# Recognition of a mixed helix-and-loop surface on a bleomycin resistance protein

## The surface and the starting design

The target was the bleomycin resistance protein from Flavobacteriaceae. The site posed a mixed chemical problem. One helix offered a small greasy patch edged by polar side chains, while the neighbouring loops and strands offered basic side chains and exposed backbone. A binder therefore had to bury nonpolar surface and also satisfy charges and hydrogen-bonding groups. Structures and rankings alike were computed, by a model that judged predicted interfaces, and nothing was measured.

Target sequence: MKITKQFLQVHPVLAVKDVTAAIGFYVHNLGFTLAFADDTKEPRYAGVRRDSVEIHLQWHDASEWQYGIDRPMLRFVIADTEALFNEYKTKGVFHEDTQLRETAWHTKEFAFYDLDRNGLTFYEDL

Starting minibinder, 66 residues: SFFRYVDALSNQIEGELDAPIPDPSSRYAQLARFAKNALETLKDFPERADQYDRLQALVDRLEAAM

The predicted pose of the binder on its target:
């Protein structure tokens, strides 16, 4: 028996209004690369990847947004949050309140929202 | 490509301006920051002046609607 674990990966699926715009936001601003898309011209589902992290982007029609789409807060575990903060601060992606801070539960972290207002937190345990 | 991102971002901003949410000021500020970042890169590509002018006009609309 060589298989000793069952859980190998999880790929969060984020709701987006336009998959092409979302791919562009993650690739050009956040340093992700395109892993796959279901169509090259008008994708409705795609994956973007950075290092060992992969997330998926799923198109939702405008009528679904009227009735409330659940948008997760993703928490990315990062090796060096200060370096990543300095990388992103020049990309115009931060909210005015975005700061690199220490939390009461002993992390160093910062957060902002993507183009579709999905929550992105980047943190490192201290 | 980056230029496809510019067109898709412009389309999304235009759509949100045409069908605004209630109290949209913070959303429009966010979109303006994303657009201004893309405009900074577009300055290096004068052959893309039409995309630049379109996205700049959308920023002006966002700021006027805040």
């Amino acid at each position: 028996m060589k298989i000793t674990k069952q859980f190998l990966q999880v790929h969060p699926v984020l709701a987006v209004k336009d998959v092409t715009a979302a791919i562009g936001f993650y690739v050009h601003n956040l340093g992700f690369t395109l892993a796959f898309a279901d169509d090259t011209k008008e994708p409705r589902y795609a994956g973007v990847r950075r290092d060992s992290v992969e997330i998926h982007l799923q198109w939702h029609d405008a009528s679904e947004w009227q009735y409330g789409i659940d948008r997760p807060m993703l928490r990315f575990v990062i090796a060096d949050t200060e370096a990543l903060f300095n990388e992103y601060k020049t990309k115009g992606v931060f909210h005015e309140d975005t700061q690199l801070r220490e939390t009461a539960w002993h992390t160093k972290e910062f957060a902002f929202y993507d183009l579709d207002r999905n929550g992105l937190t980047f943190y490192e345990d201290l | 490509s980056f230029f496809r991102y510019v067109d898709a971002l412009s389309n999304q901003i235009e759509g949100e301006l045409d069908a605004p949410i209630p109290d949209p000021s913070s959303r429009y500020a966010q979109l303006a920051r994303f657009a201004k970042n893309a405009l900074e890169t577009l300055k290096d590509f004068p052959e893309r002046a039409d995309q630049y002018d379109r996205l700049q006009a959308l920023v002006d609309r966002l700021e006027a609607a805040m």

The starting design was the first template, meaning the best design so far, against which each candidate was compared. Two of its helices faced the target. In helix 1, binder Tyr5 packed on target Ala21, Gly24, Phe25 and His28 and hydrogen-bonded to target Asn29. Binder Ala8 packed on target Thr20 and Ala21, and binder Leu9 and Gln12 lay on target Leu115. Binder Glu16 formed a salt bridge with target Lys17. In helix 2, binder Arg27, Gln30, Arg33, Phe34 and Asn37 worked along the target's strands and loops, largely through hydrogen bonds to backbone.

## The middle of helix 2 and the nearby loop

The first candidate carried three replacements: aspartate in place of Ala19, glutamate in place of Ile21 and tyrosine in place of Phe34. Ala19 and Ile21, in the loop between the helices, had no steady target contact. Phe34, in helix 2, packed on target Phe25, Val93, Asp114 and Leu115. The candidate performed on a par with the template in silico, and the template was kept. Glu21 gained a salt bridge with target Arg117, and Tyr34 hydrogen-bonded to the backbone of target Tyr113, where binder Gln30 lost its own bond. That exchange may be why little changed overall.

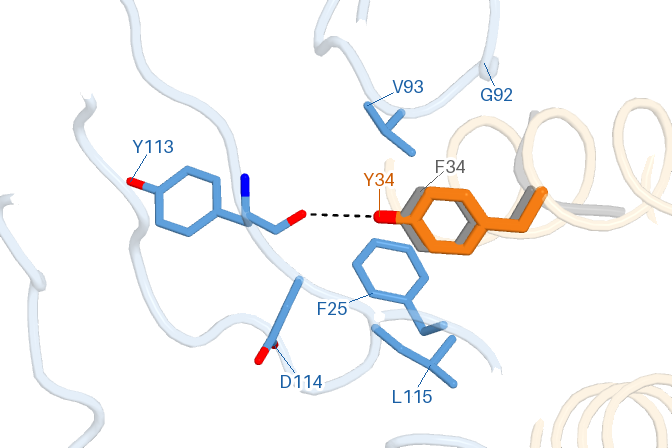
Close-up of tyrosine in place of Phe34, with the old side chain in gray, the new one in orange and target residues Phe25, Gly92, Val93, Tyr113, Asp114 and Leu115 in blue. Dashes in these pictures mark polar contacts in a single prediction; some don't hold up in repeat predictions, and the text doesn't count them.

## The helix 1 patch and the backbone contacts of helix 2

The next candidate combined asparagine in place of Tyr5 with methionine in place of Gln30. Tyr5 filled the target's helical patch, and Gln30 hydrogen-bonded to the backbone of target Tyr113 and Asp114. The pair underperformed the template by a wide margin in silico. The model no longer placed the partners together with confidence, so no new contacts could be read. Asparagine lacks the aromatic ring and methionine is a poor hydrogen-bonding residue; either loss could have contributed.

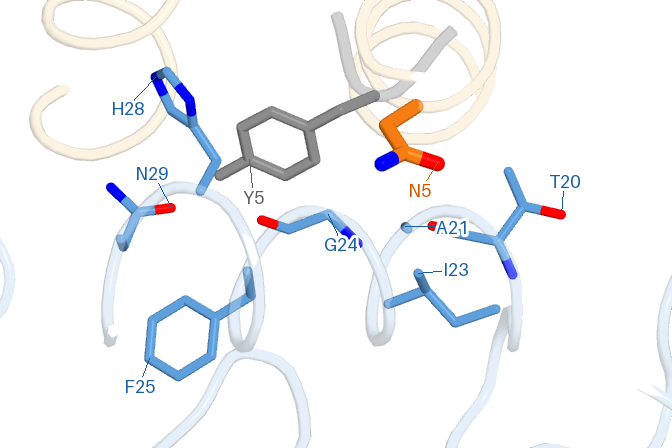
Close-up of asparagine in place of Tyr5, with target residues Thr20, Ala21, Ile23, Gly24, Phe25, His28 and Asn29.

Another candidate had asparagine in place of Phe2 and serine in place of Arg33. Phe2, at the start of helix 1, packed on target His28 and also met it through a backbone hydrogen bond. Arg33, in helix 2, hydrogen-bonded to the backbone of target Phe94. In silico, this candidate fell far below the template. Its predicted placement was too uncertain to assign contacts. The exchange of a large nonpolar ring for a small polar group at residue 2 was one plausible cause, but the two replacements were not separated.

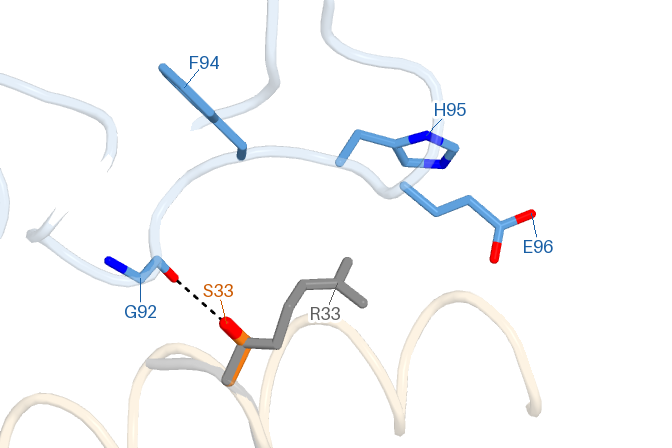
Close-up of serine in place of Arg33, with target residues Gly92, Phe94, His95 and Glu96.

Residue 33 changed again in a candidate with asparagine in place of Ser1 and tyrosine in place of Arg33. The backbone of Ser1 had hydrogen-bonded to target His28, while Arg33 held the backbone of target Phe94. The template outperformed this candidate by a large margin in silico. Asn1 kept only a slight contact with His28. Tyr33 packed on target Gly92, Val93 and Phe94, and binder Asn37 also reached Gly92, but Gln30 lost its bond to the backbone of Tyr113. The added packing perhaps did not repay the lost hydrogen bonds.

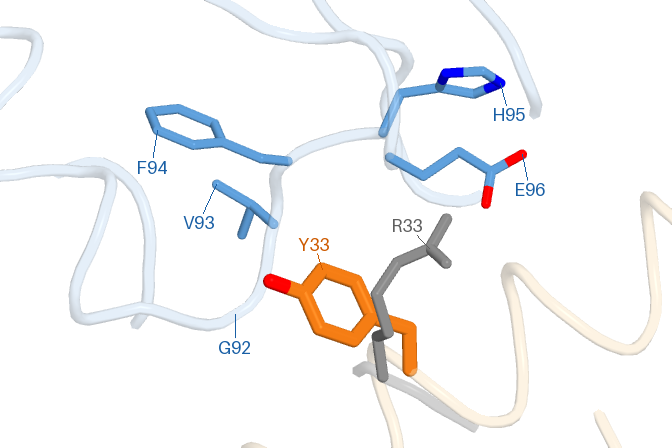
Close-up of tyrosine in place of Arg33, with target residues Gly92, Val93, Phe94, His95 and Glu96.

## The nonpolar face of helix 1 and the His28 edge

Three nonpolar replacements were then made together in helix 1: leucine in place of Phe2, isoleucine in place of Ala8 and valine in place of Leu9. Phe2 met target His28, Ala8 lay against target Thr20 and Ala21, and Leu9 covered target Leu115. The candidate underperformed severely in silico, without a dependable predicted complex. All three side chains stayed nonpolar, so a change in size or shape was the likelier problem, though which position was responsible remained unknown.

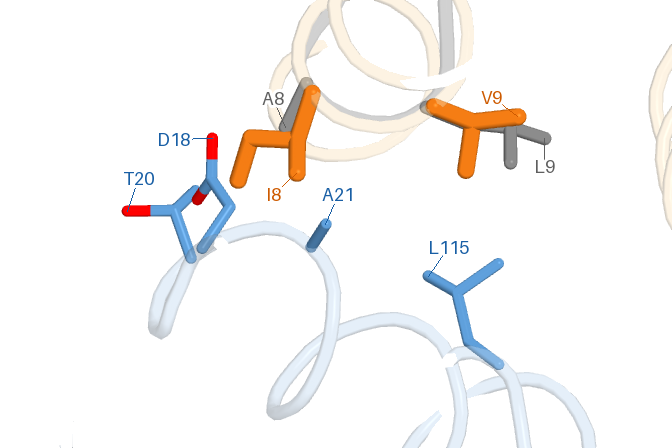
Close-up of isoleucine in place of Ala8 and valine in place of Leu9, the variant laid onto the earlier design's pose, with target residues Asp18, Thr20, Ala21 and Leu115.

A further candidate joined valine in place of Phe2, methionine in place of Gln30 and aspartate in place of Arg33. In the template these positions supplied the His28 contact and the hydrogen bonds to the backbone of target Tyr113, Asp114 and Phe94. It ranked far below the template in silico. Val2 still packed on His28 but lost the backbone hydrogen bond. Met30 made only glancing contact with target Asp114 and Arg117, and Asp33 did little more than graze Gly92. The combined loss of hydrogen bonds probably weighed against it.

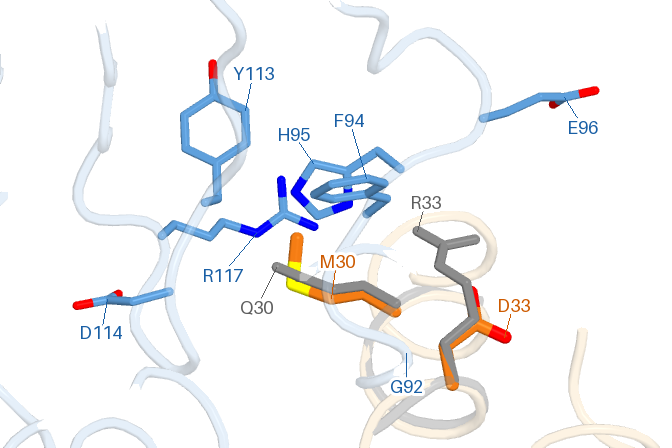
Close-up of methionine in place of Gln30 and aspartate in place of Arg33, with target residues Gly92, Phe94, His95, Glu96, Tyr113, Asp114 and Arg117.

The start of the chain was altered more fully with aspartate in place of Ser1, methionine in place of Phe2 and histidine in place of Tyr5. Ser1 and Phe2 both met target His28, and Tyr5 covered the patch from Ala21 to His28 while bonding to Asn29. In silico, the result was again much poorer than the template, and the interface could not be modelled with confidence. Histidine is smaller and more polar than tyrosine, which may have weakened cover of the patch, but the other two replacements were equally open to blame.

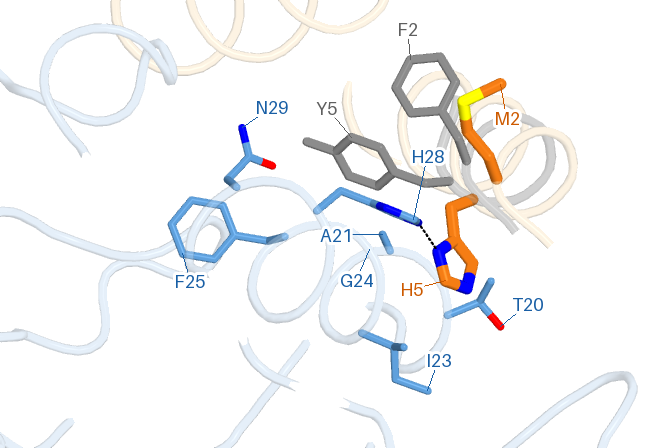
Close-up of histidine in place of Tyr5 and methionine in place of Phe2, with target residues Thr20, Ala21, Ile23, Gly24, Phe25, His28 and Asn29.

Tyrosine in place of Ser1 was tested alone. Ser1 had touched target His28 only through its backbone hydrogen bond. This single replacement underperformed the template by a wide margin in silico. Tyr1 packed on target Thr20, Ile23 and Leu34, and binder Thr41 reached His28. Meanwhile, Phe2 lost its backbone hydrogen bond to His28 and Ala8 no longer packed on Thr20. The bulky ring had probably displaced neighbouring contacts.

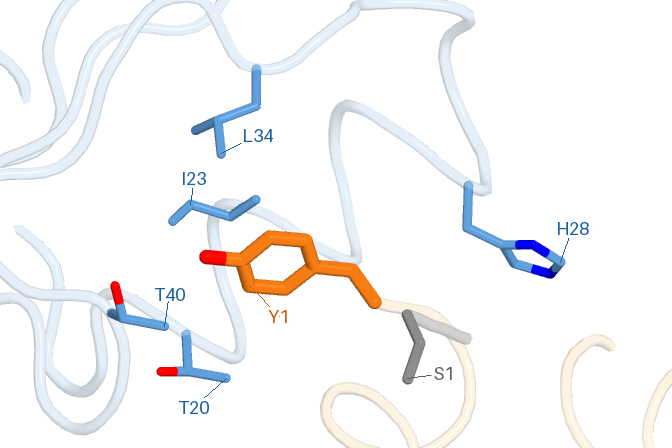
Close-up of tyrosine in place of Ser1, with target residues Thr20, Ile23, His28, Leu34 and Thr40.

## The charged rim and Leu115

Three charged positions changed together: glutamine in place of Arg4, aspartate in place of Glu16 and lysine in place of Arg27. Arg4 packed on target Thr20 and hydrogen-bonded to the backbone of Thr40 and Lys41. Glu16 paired with target Lys17. Arg27 bonded to the backbone of Leu115 and packed on Arg117, despite a like charge near Lys17. The candidate was far worse than the template in silico. Asp16 kept the salt bridge and Lys27 kept both favourable contacts, whereas Gln4 only brushed Thr20 and Thr40. The shorter, uncharged glutamine was therefore a likely, but unisolated, weakness.

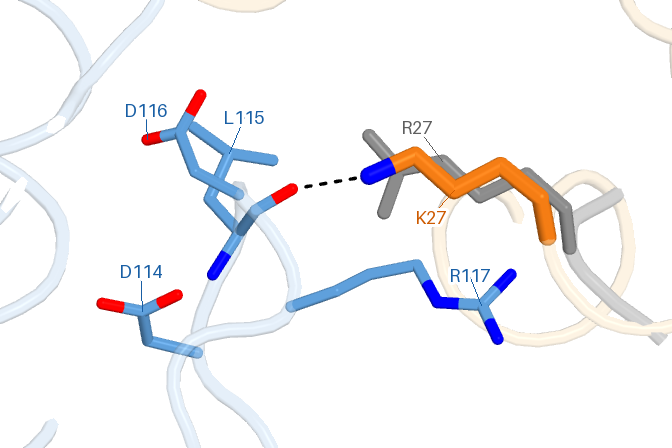
Close-up of lysine in place of Arg27, with target residues Asp114, Leu115, Asp116 and Arg117.

Alanine in place of Leu31 was a single replacement in helix 2. Leu31 had made only slight contact with target Leu115. The candidate underperformed in silico, though less drastically than many others. Ala31 had no steady target contact, while binder Gln12 gained packing on Lys17. Less nonpolar surface near Leu115 may have contributed, but so slight a contact did not fully explain the drop.

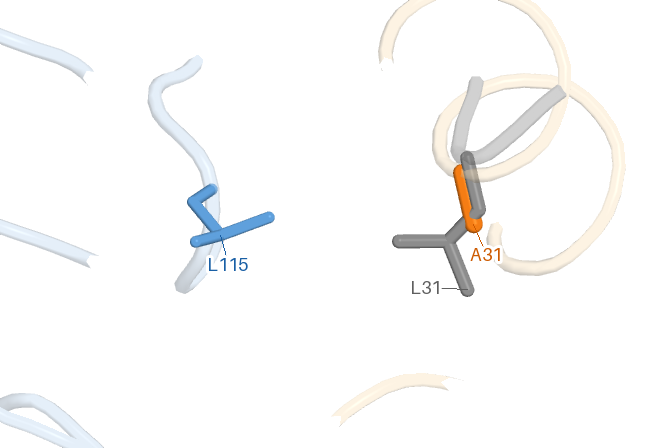
Close-up of alanine in place of Leu31, with target residue Leu115.

## Helix 2 beside Phe25 and Gly92

Isoleucine in place of Phe34 was also made alone. The phenylalanine had packed on target Phe25, Val93, Asp114 and Leu115. This candidate outperformed the template in silico, so Ile34 was carried forward. Ile34 packed only on Phe25, while binder Arg4 gained packing on Lys41 and Arg33 on Gly92. The Glu16 salt bridge and one Asn37 backbone hydrogen bond were lost, as was the close approach of like charges between Arg27 and Lys17. The smaller side chain may have eased the fit, but the contacts did not clearly explain the gain.

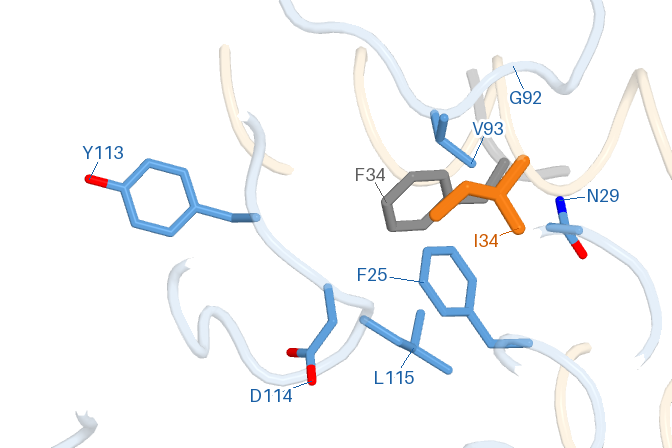
Close-up of isoleucine in place of Phe34, with target residues Phe25, Asn29, Gly92, Val93, Tyr113, Asp114 and Leu115.

On this new template, histidine in place of Arg33 was tested alone. Arg33 packed on target Gly92 and hydrogen-bonded to the backbone of Phe94. The candidate ranked far below the template in silico. His33 kept the Gly92 contact but not the hydrogen bond, even as Glu16 recovered its salt bridge and Asn37 its bond to the backbone of Lys91. The likeliest reason was the loss at residue 33 of a hydrogen bond that nothing there replaced.

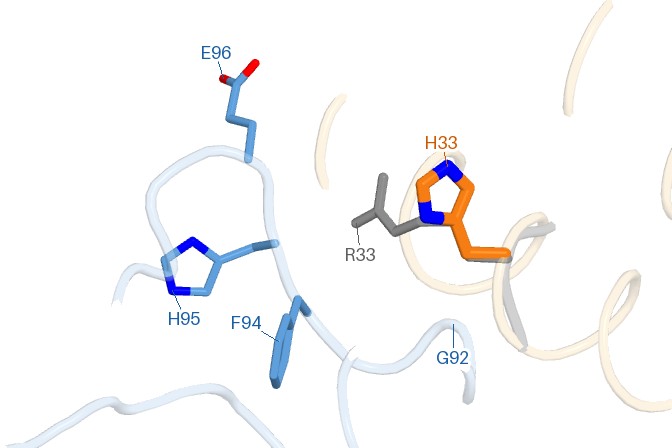
Close-up of histidine in place of Arg33, with target residues Gly92, Phe94, His95 and Glu96.

## The chain start and the Leu115 side

Asparagine in place of Ser1 was next paired with leucine in place of Tyr5. In the current template Ser1 barely met target His28, while Tyr5 still covered the helical patch and bonded to Asn29. The pair performed far worse in silico, and the model gave no reliable arrangement. Leucine is nonpolar but cannot supply tyrosine's ring or hydroxyl group, a plausible reason that the pairing left unproven.

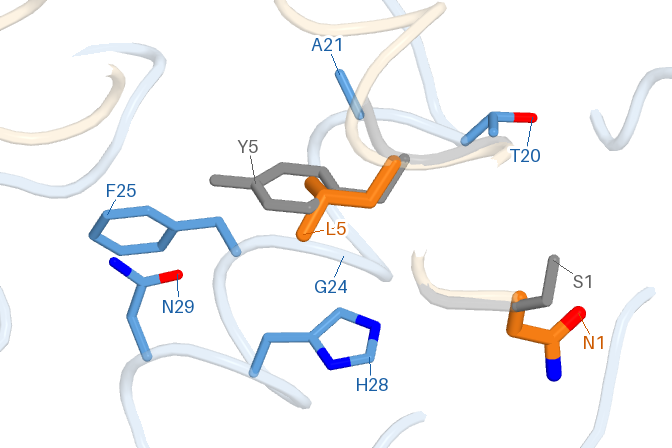
Close-up of leucine in place of Tyr5 and asparagine in place of Ser1, the variant laid onto the earlier design's pose, with target residues Thr20, Ala21, Gly24, Phe25, His28 and Asn29.

Another candidate placed asparagine in place of Gln12 and tryptophan in place of Ile21. Gln12 packed on target Leu115, and Ile21 had no steady contact. The candidate underperformed the template in silico by a plain margin. Asn12 only skimmed Leu115 and Asp116, while Trp21 packed on Arg117. Glu16 regained its salt bridge and Arg27 added contacts to Asp114 and Leu115, but Gln30 lost its bond to the backbone of Asp114. The shorter side chain at residue 12 may have cost useful packing.

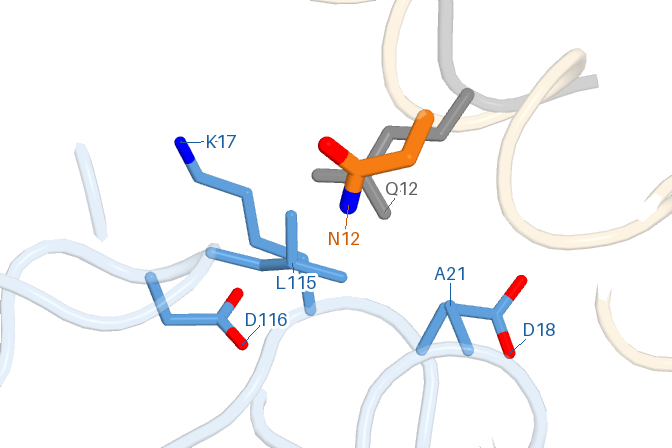
Close-up of asparagine in place of Gln12, with target residues Lys17, Asp18, Ala21, Leu115 and Asp116.

## The connecting loop and the Lys91 edge

Aspartate in place of Ala19 and glutamine in place of Asp23 altered the loop between the helices. Neither original residue made steady contact with the target. The candidate outperformed the template in silico, and both replacements were carried forward beside Ile34. Neither new side chain touched the target steadily, although Glu16 regained its salt bridge with Lys17. The direct contacts of the altered residues thus did not explain the gain.

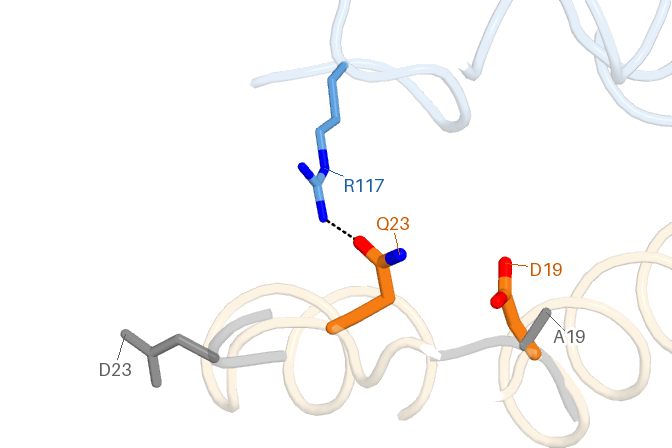
Close-up of glutamine in place of Asp23 and aspartate in place of Ala19, the old binder laid onto the new pose, with target residue Arg117.

The updated template then received serine in place of Arg33, tyrosine in place of Asn37 and glutamine in place of Met66. Arg33 met target Gly92 and the backbone of Phe94. Asn37 bonded to Asn29 and the backbone of Thr90 and packed on Lys91, while Met66 touched nothing steadily. The candidate outperformed the template in silico, and all three replacements were retained. Ser33 bonded to the backbone of Gly92. Tyr37 packed on Asn29, Thr90 and Lys91 and hydrogen-bonded to Lys91. Ile34 also gained packing on Leu115, though Gln30 lost its bond to the backbone of Tyr113. The broader tyrosine contact was a likely contributor, but the three effects were not separated.

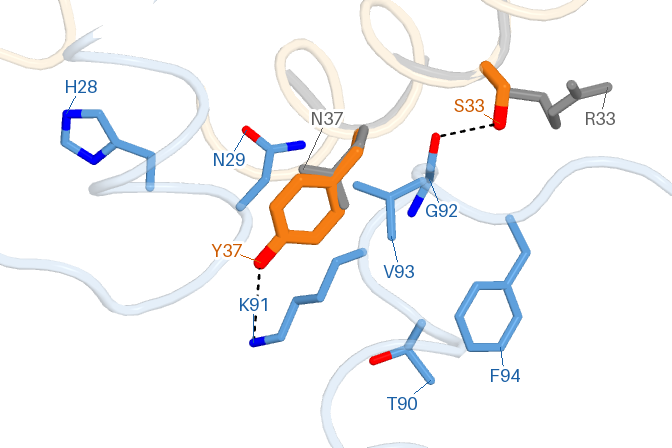
Close-up of tyrosine in place of Asn37 and serine in place of Arg33, with target residues His28, Asn29, Thr90, Lys91, Gly92, Val93 and Phe94.

## The resulting interface

This template was the overall best, and it far outperformed the starting design in silico. It combined Asp19, Gln23, Ser33, Ile34, Tyr37 and Gln66.

Best design: SFFRYVDALSNQIEGELDDPIPQPSSRYAQLASIAKYALETLKDFPERADQYDRLQALVDRLEAAQ

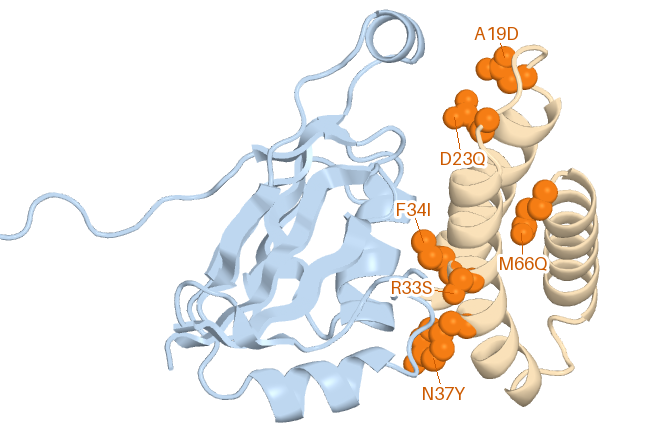
The whole final complex, with the target in pale blue, the binder in pale orange and the side chains that differ from the start shown as orange spheres.

## What this target wants from a binder

The predictions favored an aromatic anchor on the target's helix. Binder Tyr5 covered Ala21, Gly24, Phe25 and His28 and reached Asn29; asparagine, histidine and leucine there all appeared in much poorer candidates, always with other replacements. Phe2 beside His28 was likewise best left alone, with the same doubt. At residue 1, a small serine was favored over tyrosine, which failed in silico on its own.

Along the basic and backbone-rich rim, the predictions favored Arg4 near Thr40 and Lys41, an acid at residue 16 facing Lys17, and Gln30 near Asp114 and Arg117. Around Leu115, they favored Leu9, Gln12 and Leu31; only the loss of Leu31 was tested alone.

In helix 2, isoleucine was favored over phenylalanine at residue 34 beside Phe25. Residue 33 needed a polar link to nearby backbone, but its best identity depended on context: serine fared badly alongside Asn2 and well alongside Tyr37, while histidine alone was poor. Tyrosine at residue 37 suited Lys91 and its neighbours, although its own share of the gain was unresolved. The loop replacements at residues 19 and 23 helped as a pair, for reasons the contacts did not show.

Overall, the predictions favored broad cover of the helical patch, polar reach to the loops and modest bulk between them. They advised against crowding the chain start or giving up backbone hydrogen bonds without replacement.